# Fitting a minibinder to a PIN domain protein

Our target is a PIN domain nucleic acid-binding protein from Gammaproteobacteria: MVIRRWVVNASPLILLGKIDHLDLLFELADAVVVPRAVIGEIAAKPDGAQILHRLSRYVSYSAASDERVRREILGWDLGAGETQVIANAQLYGADRLVLDDIAARRCAMAMGFRVIGTLGVVGRAKRMGKLERAAPIIEHLRRAGLYVSEELMQRVLREVGE

Our starting design is a minibinder of 92 residues: SKADEERARIVKETLARILKAASNGDEAAGKKIVDDAVKNNKDLETIADILQGLIQIRMALIASGKDPKLLAIVTRVVLYFIDKYADIPAIV

Backbone model:
Amino acid sequence: MVIRRWVVNASPLILLGKIDHLDLLFELADAVVVPRAVIGEIAAKPDGAQILHRLSRYVSYSAASDERVRREILGWDLGAGETQVIANAQLYGADRLVLDDIAARRCAMAMGFRVIGTLGVVGRAKRMGKLERAAPIIEHLRRAGLYVSEELMQRVLREVGE
Amino acid sequence: SKADEERARIVKETLARILKAASNGDEAAGKKIVDDAVKNNKDLETIADILQGLIQIRMALIASGKDPKLLAIVTRVVLYFIDKYADIPAIV
């Protein structure tokens, strides 16, 4: 049986944590894996300790040790957390990598991985019947600091029938 | 499901067209097929699956080592797709 193993970067965890919707990740994935580099980035944020505490209560959450980074990733000049997300996926496999930064998404896709961003997590949760409405959640995310164009937001809302 | 089967058909067809263009040395035609696929498919998951399939074809060409010209063109079409349309897979 193949499980949906998702490796998650700091931005999605911080944003979903701020709006108290970490549950969406666990509704969509069978395992939520967070590299130590990402945990460090979250811990450095004002709300980080509380977000990490909430994460630790999910049975399918795990922290992962940082891995040696393959040379082909280093040339993409990504942040430490993003680099470790991709390195973990290369070593252990992943159903999806949860990444918001465009350069990180491009790298992950070039390395052969499916990606999803924070906006996409909400859209997918709505399509799978885990949310009644996506639009209020997306607005909360924007107030929490999610930067998305109006065009991309409207495309997600159209996709989910809102 | 019927929707899943139709998506699979469109993905396979689009990948075959890209591969035919690339095997003929026609990188520009490959990129145009990508642009048309993004323009013409209202199902975003279909677009994401085309990209994933093309990436897997590239990985198979790397592993085989048999056709460096085809690999080069497929690689440039993959990178074009990623560079221009990275947001689409991320919302699916």
């Amino acid at each position: 049986m193949v499980i949906r193993r998702w490796v998650v970067n700091a931005s999605p965890l911080i944003l979903l944590g701020k709006i108290d919707h970490l549950d969406l990740l666990f509704e969509l994935a069978d395992a939520v894996v967070v590299p130590r580099a990402v945990i460090g980035e979250i811990a450095a944020k004002p709300d980080g300790a509380q977000i990490l505490h909430r994460l630790s209560r999910y049975v399918s959450y795990s922290a992962a040790s940082d891995e040696r980074v393959r040379r082909e990733i280093l040339g993409w000049d990504l942040g430490a957390g993003e680099t470790q997300v991709i390195a973990n996926a290369q070593l252990y496999g992943a159903d999806r990598l949860v990444l918001d930064d465009i350069a990180a998404r491009r790298c992950a896709m070039a390395m052969g991985f499916r990606v999803i961003g924070t906006l996409g997590v909400v859209g997918r949760a709505k399509r799978m019947g885990k949310l009644e409405r996506a639009a209020p959640i997306i607005e909360h995310l924007r107030r929490a600091g999610l930067y998305v164009s109006e065009e991309l937001m409207q495309r997600v809302l159209r996709e989910v029938g809102e | 499901s019927k929707a899943d089967e139709e998506r699979a058909r469109i993905v396979k067809e689009t990948l075959a067209r890209i591969l035919k263009a690339a095997s003929n040395g026609d990188e520009a035609a490959g990129k145009k097929i990508v642009d048309d696929a993004v323009k013409n498919n209202k199902d975003l998951e279909t677009i994401a699956d085309i990209l994933q399939g093309l990436i897997q074809i590239r990985m198979a060409l790397i592993a085989s080592g048999k056709d460096p010209k085809l690999l080069a063109i497929v690689t440039r079409v993959v990178l074009y797709f990623i560079d221009k349309y990275a947001d689409i897979p991320a919302i699916v």

Let's look at the site. It is rich in arginines, including R105, R106, R114 and R124, and offers nonpolar surface around M109 and around L119, L152 and V156. The binder meets it mainly with helices 3 and 4 and its C-terminus. As we go, residues numbered 96 or higher are the target's, and the rest are the binder's.

Every structure and every effect here is computed, not measured. Each step mutates the best design so far, which I'll call the working design.

## D49Y + D83Q

We begin with two aspartates. D49 forms a salt bridge with the target's R114, and D83 holds R106 through a salt bridge and a backbone hydrogen bond.

Predicted engagement of the target wanes sharply, so we keep the starting design. The variant has no reliable placement, leaving no contacts to inspect. Plausibly, neutral side chains cannot replace acids that face arginines.

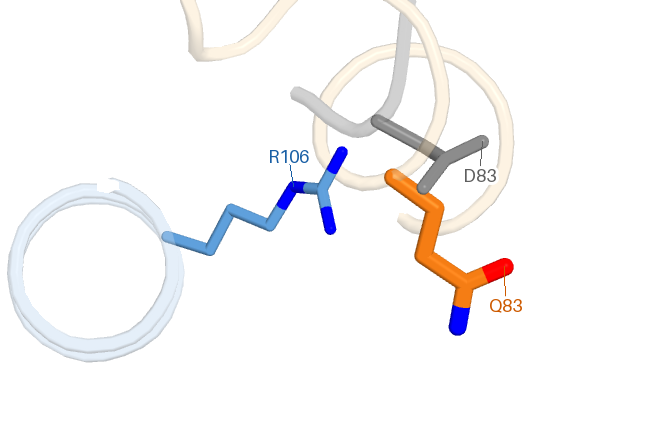
D83Q beside the target's R106, with the old side chain gray, the new one orange and target residues blue. Each close-up shows one of several predicted models, with close polar atoms joined by dashes; the text counts only contacts that most of the models share.

## L51N + I91L

L51, in helix 3, only grazes the target's M109. I91, in helix 4, rests against L119, L152 and V156.

The computed effect on binding is strongly favorable, and this becomes the working design. N51 still grazes M109, while L91 sits on L119 and V156. Nearby, A90 gains contact with I116, and the V92 backbone trades a hydrogen bond to R127 for one to R96. Leucine branches farther from the backbone than isoleucine and may let the tail settle better, though we cannot separate its contribution from that of N51.

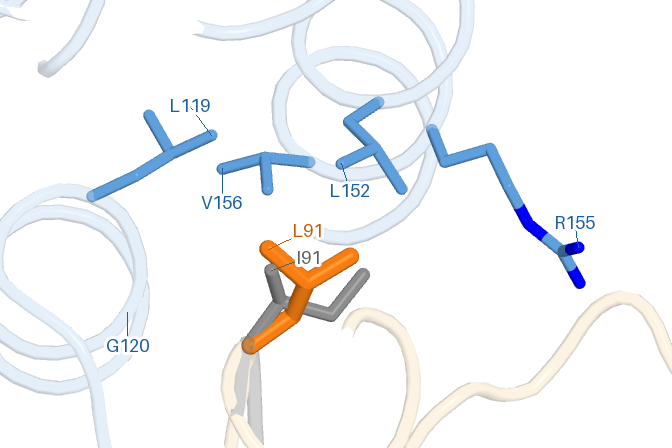
I91L among the target's L119, L152 and V156.

## A86F + L91Y

A86 lies at the edge of contact with I102, R105, R106 and M109, and L91 leans on L119 and V156. Both become aromatic.

Our calculations indicate that this strongly disfavors complex formation, and we leave it behind. No dependable bound arrangement emerges. My inference is that at least one ring is too bulky for its place.

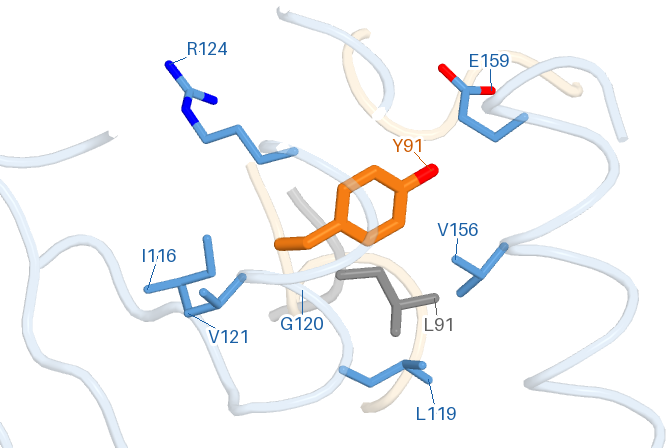
L91Y near the target's L119, R124 and V156.

## D43E + L44E

D43 sits in a loop near the target's similarly charged E159. L44 lies against R155 and E159.

Following these mutations, the complex is predicted to show badly impaired binding, so the working design stands. The binder cannot be placed with confidence. Swapping leucine for glutamate probably sacrifices packing while crowding more negative charge beside E159.

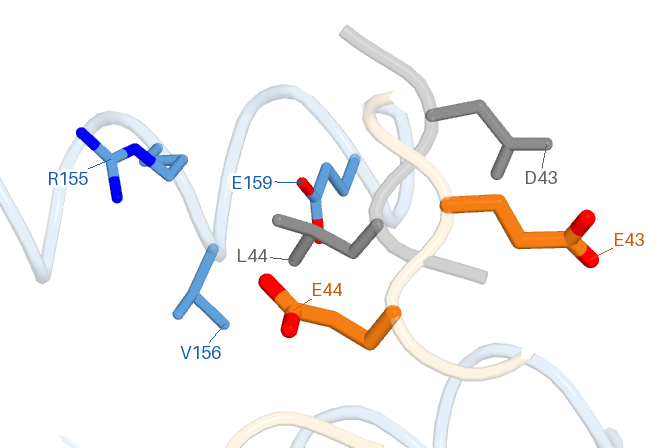
L44E and D43E opposite the target's R155, V156 and E159.

## E45V + L91K

E45 makes a salt bridge with R127, while L91 covers the target's L119 and V156.

Given this pair, expected binding drops steeply, and neither mutation is kept. There is no trustworthy complex to examine, but chemistry suggests two costs: valine cannot form the salt bridge, and lysine brings a charge to a nonpolar patch.

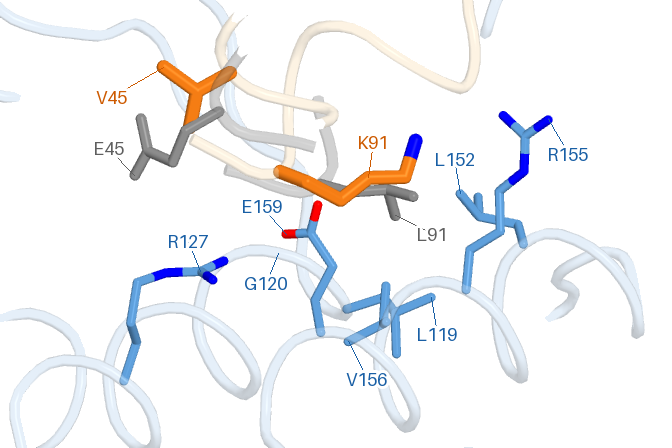
L91K and E45V with the target's L119, R127, L152 and V156.

## I55W + D83G

I55 rests on the target's M109, and the backbone of D83 hydrogen-bonds to R106.

This variant is predicted to engage the target far less strongly than the working design, so we drop it. W55 lies on M111 and G112 instead, and G83 keeps the backbone bond. N51 and A86 gain contacts, but D87 loses both R105 and L152, and L44 leaves R155. The large ring may disturb the fit, or glycine may loosen helix 4.

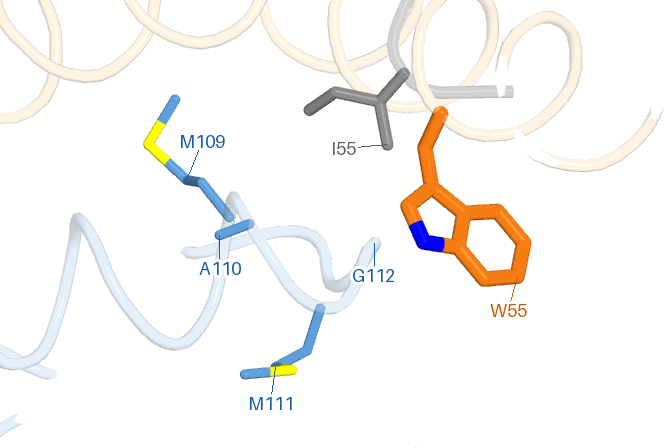
I55W beside the target's M109, A110, M111 and G112.

## L71G + V78A

Now two residues of helix 4 shrink. Neither L71 nor V78 has a lasting contact with the target.

Modelled engagement intensifies, and we carry both mutations forward. G71 and A78 make no steady contact either, although M59 now reaches the target's G112. The binder's helices may pack a little differently, but the contacts alone do not explain the gain.

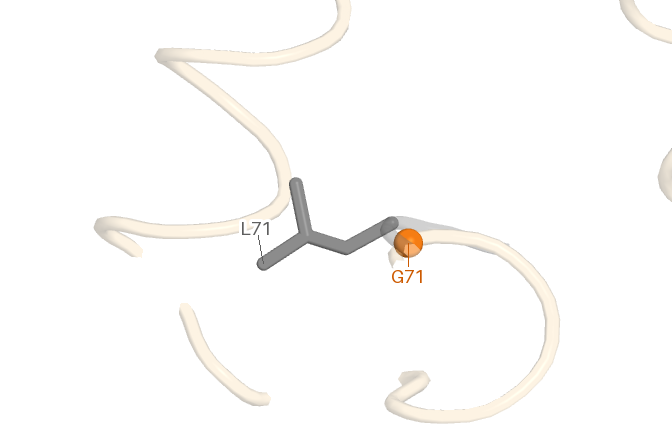
L71G, with no target residue close enough to draw.

## A3K + A29G

A3 is in helix 1 and A29 in helix 2, and neither touches the target consistently.

The predicted effect on binding is favorable, so both mutations join the working design. The new residues also stay off the interface, and A86 loses its contact with I102. Nothing in these contacts accounts for the improvement.

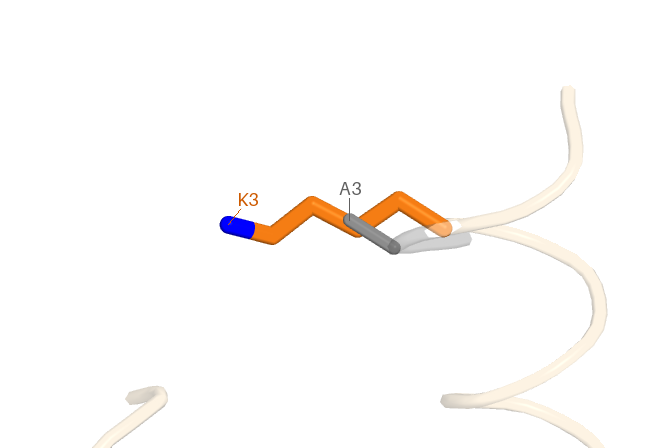
A3K, with no target residue near enough to show.

## I47V + I88N

Both of these residues face the target's R155. I47 brushes it from helix 3, and I88 presses against it from helix 4.

By our calculations, the pair strongly disfavors complex formation, and we discard it. Neither new residue holds the target, and the binder shifts. E45 finds R96, but L44 leaves R155 and I55 leaves M109. An arginine has a long hydrocarbon stem, which isoleucine probably covers better than polar asparagine can.

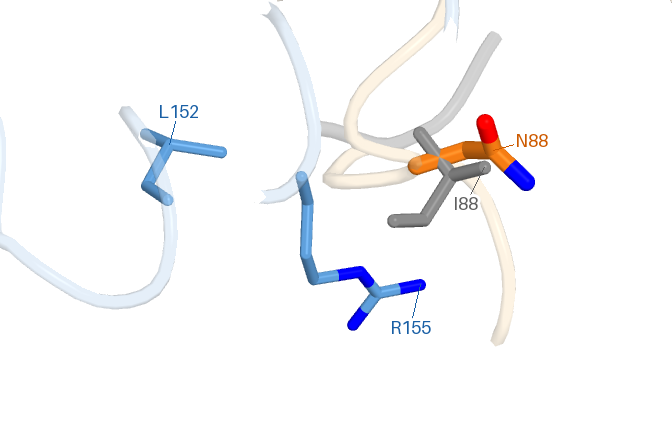
I88N near the target's L152 and R155.

## K42E + M59G

K42, in a loop, just reaches the target's E159. M59, in helix 3, lies over G112.

After these mutations, the modelled complex shows greatly impaired binding, and the working design stays. E42 remains marginally in touch with E159, while G59 loses the target. Packing by L44 on R155, Q52 on R114 and A90 on I116 also disappears. Charge repulsion could contribute, as could trading methionine for a residue that adds no packing and weakens helices.

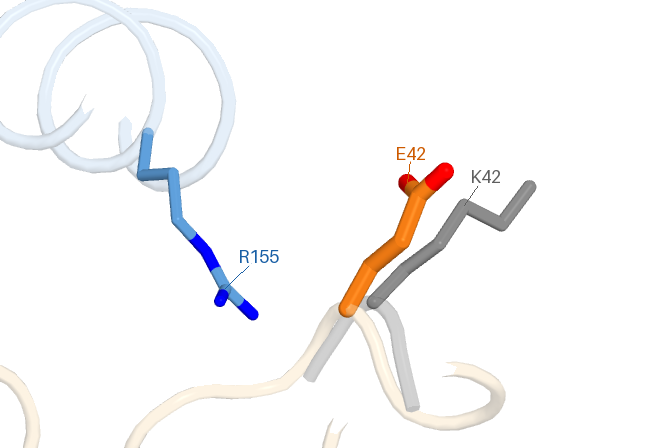
K42E near the target's R155.

## A86K + D87N

In the working design, A86 now sits against M109. D87 forms a salt bridge with R105 and touches L152.

Predicted binding falls a long way, so we pass over this pair. K86 contacts I102 instead, and N87 keeps L152 but offers R105 only a hydrogen bond. The D83 backbone bond to R106 is lost too. Removing an acid and adding a base likely suits these arginines poorly.

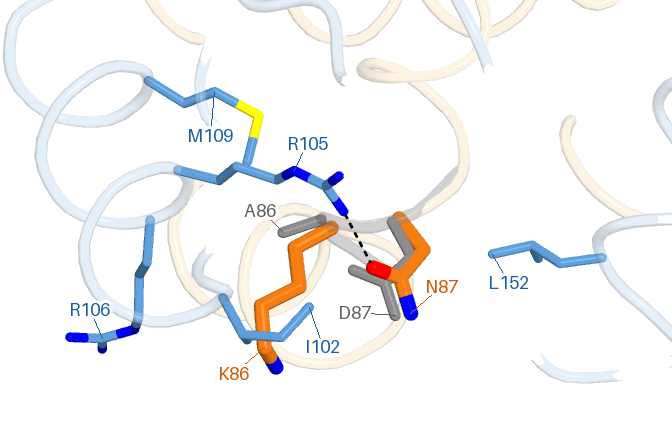
D87N and A86K among the target's I102, R105, M109 and L152.

## K42E + V92E

K42 is only just in contact with E159. V92, the binder's last residue, lies against R127 while its backbone hydrogen-bonds to R96 and R124.

We expect this variant to engage the target much less strongly than the working design, which we retain. E42 grazes R155 and R158, and E92 merely skims R96, V115 and R124. A86 and P89 both come off M109. So nearby arginines do not guarantee that an acid helps; valine may be what positions the terminal backbone. Still, K42E appears in two large setbacks and could itself be responsible.

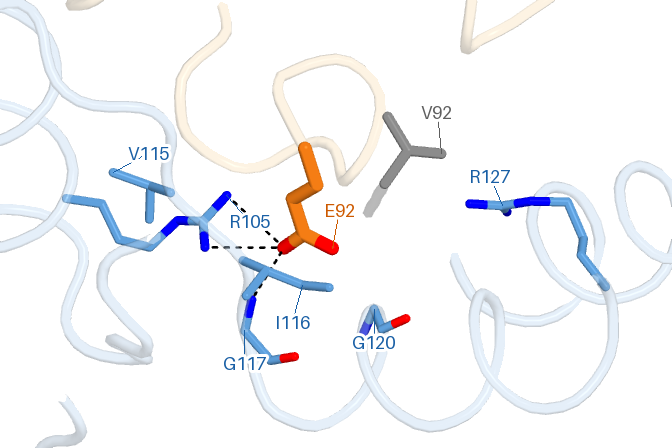
V92E near the target's V115, I116 and R127.

## L44H + A90N

L44 contacts R155 and E159, with a backbone hydrogen bond to the latter. A90 nestles against R105 and I116 and bonds backbone to backbone with G117.

Computed engagement wanes markedly, and we set the variant aside. The binder moves, with H44 retaining only its packing against E159. N90 loses the G117 bond and just brushes I116, G120 and V121, while the salt bridge from D87 to R105 breaks. Position 90 may need a small side chain for the backbones to meet.

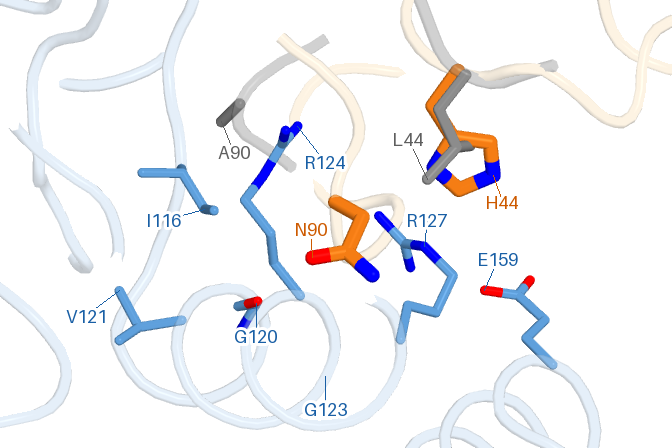
A90N and L44H with the target's I116, G120, V121 and E159, the old binder laid onto the new pose.

## D43E + V92F

D43 still neighbors the negative E159, and V92 ties the tail to R96, R124 and R127.

The calculated effect on binding is strongly unfavorable, so we keep neither change. E43 leaves like charges close together. F92 loses the terminal hydrogen bonds and scarcely meets V115 and I116, while D87 and I88 lose their partners. The ring probably fits poorly where valine sat, though D43E may share the blame.

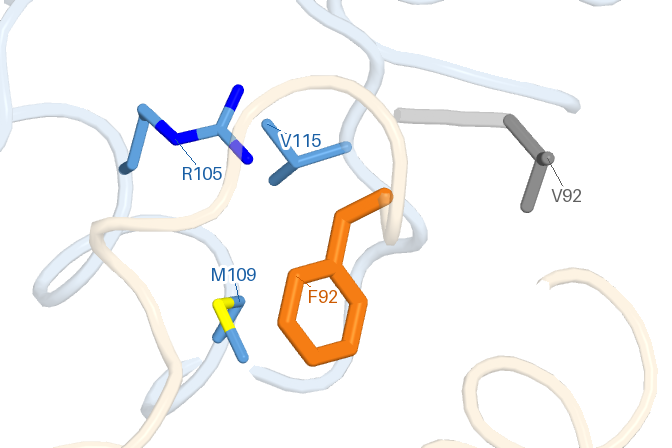
V92F with the target's R105, M109 and V115, the old binder laid onto the new pose.

## A90K + V92A

Both residues make backbone hydrogen bonds: A90 with the target's G117, and V92 with R96 and R124.

Our calculations show complex formation to be heavily disfavored, and the working design is unchanged. The binder repositions so that K90 lies against E159, while A92 meets L119 and L152 and bonds to the G120 backbone. L44 lets go of E159. Lysine may be too long for alanine's place, and the replacement contacts apparently do not compensate.

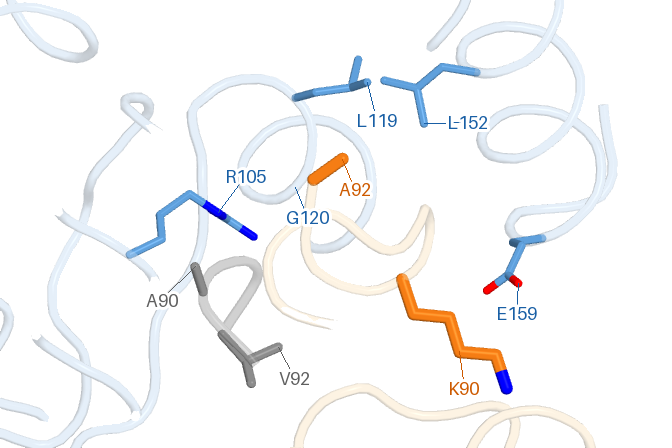
V92A and A90K with the target's L119, G120, L152 and E159, the old binder laid onto the new pose.

## D43H + D87Y

These aspartates have different surroundings. D43 is near the target's acidic E159, whereas D87 pairs with R105 and rests on L152.

With both replaced, the complex shows severely impaired binding in the prediction, and we decline the pair. H43 hardly contacts E159, and Y87 keeps L152 without the salt bridge. I88 loses R155, and V92 loses R96. Any relief from repulsion seems outweighed, consistent with a need for negative charge at position 87.

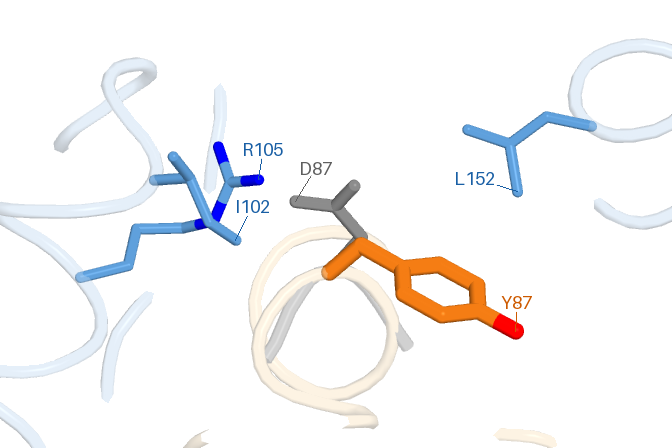
D87Y beside the target's I102, R105 and L152.

## I55S + Q56Y

In helix 3, I55 lies on the target's M109, and Q56 lightly touches G112.

Given these mutations, modelled binding drops, and we stay with the working design. S55 hydrogen-bonds to the M109 backbone, and Y56 covers G112. E45, N51 and M59 gain contacts, while L44 loses its bond to E159. The new interactions may not repay the loss of isoleucine's nonpolar fit against methionine.

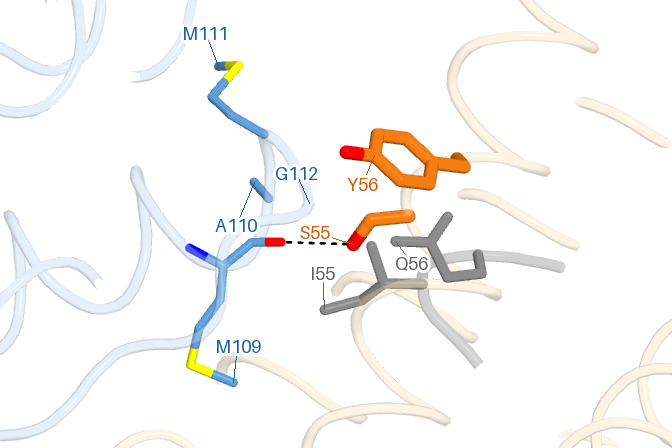
I55S and Q56Y along the target's M109, A110, M111 and G112.

## What this target wants

The best design overall carries A3K + A29G + L51N + L71G + V78A + I91L. It is predicted to bind far better than the start, with a confidently modelled interface.

Here is its sequence: SKKDEERARIVKETLARILKAASNGDEAGGKKIVDDAVKNNKDLETIADINQGLIQIRMALIASGKDPKLGAIVTRVALYFIDKYADIPALV

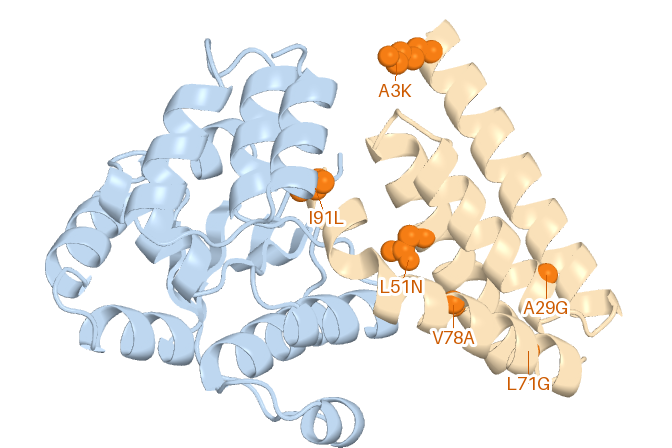
The final complex, with the target pale blue, the binder pale orange and side chains that differ from the start as orange spheres.

Because mutations come in pairs, each lesson about a single position is an inference. The predictions favor a compact, nonpolar binder tail: alanine at 90, where the backbone meets the target's G117; leucine at 91, over L119, L152 and V156; and valine at 92, with its backbone bonded to R96 and R124.

They favor acids placed to pair with particular target arginines: E45 with R127, D49 with R114, D83 with R106 and D87 with R105. They also favor nonpolar cover, with L44 and I88 on R155, M59 on G112, and I55, I82, A86 and P89 around M109. Changes away from the interface can help as well, for reasons the contacts leave open.

What the predictions disfavor is aromatic bulk at binder positions 55, 86, 91 and 92, larger residues at 90, polar or charged replacements for the nonpolar anchors, and the loss of paired acids.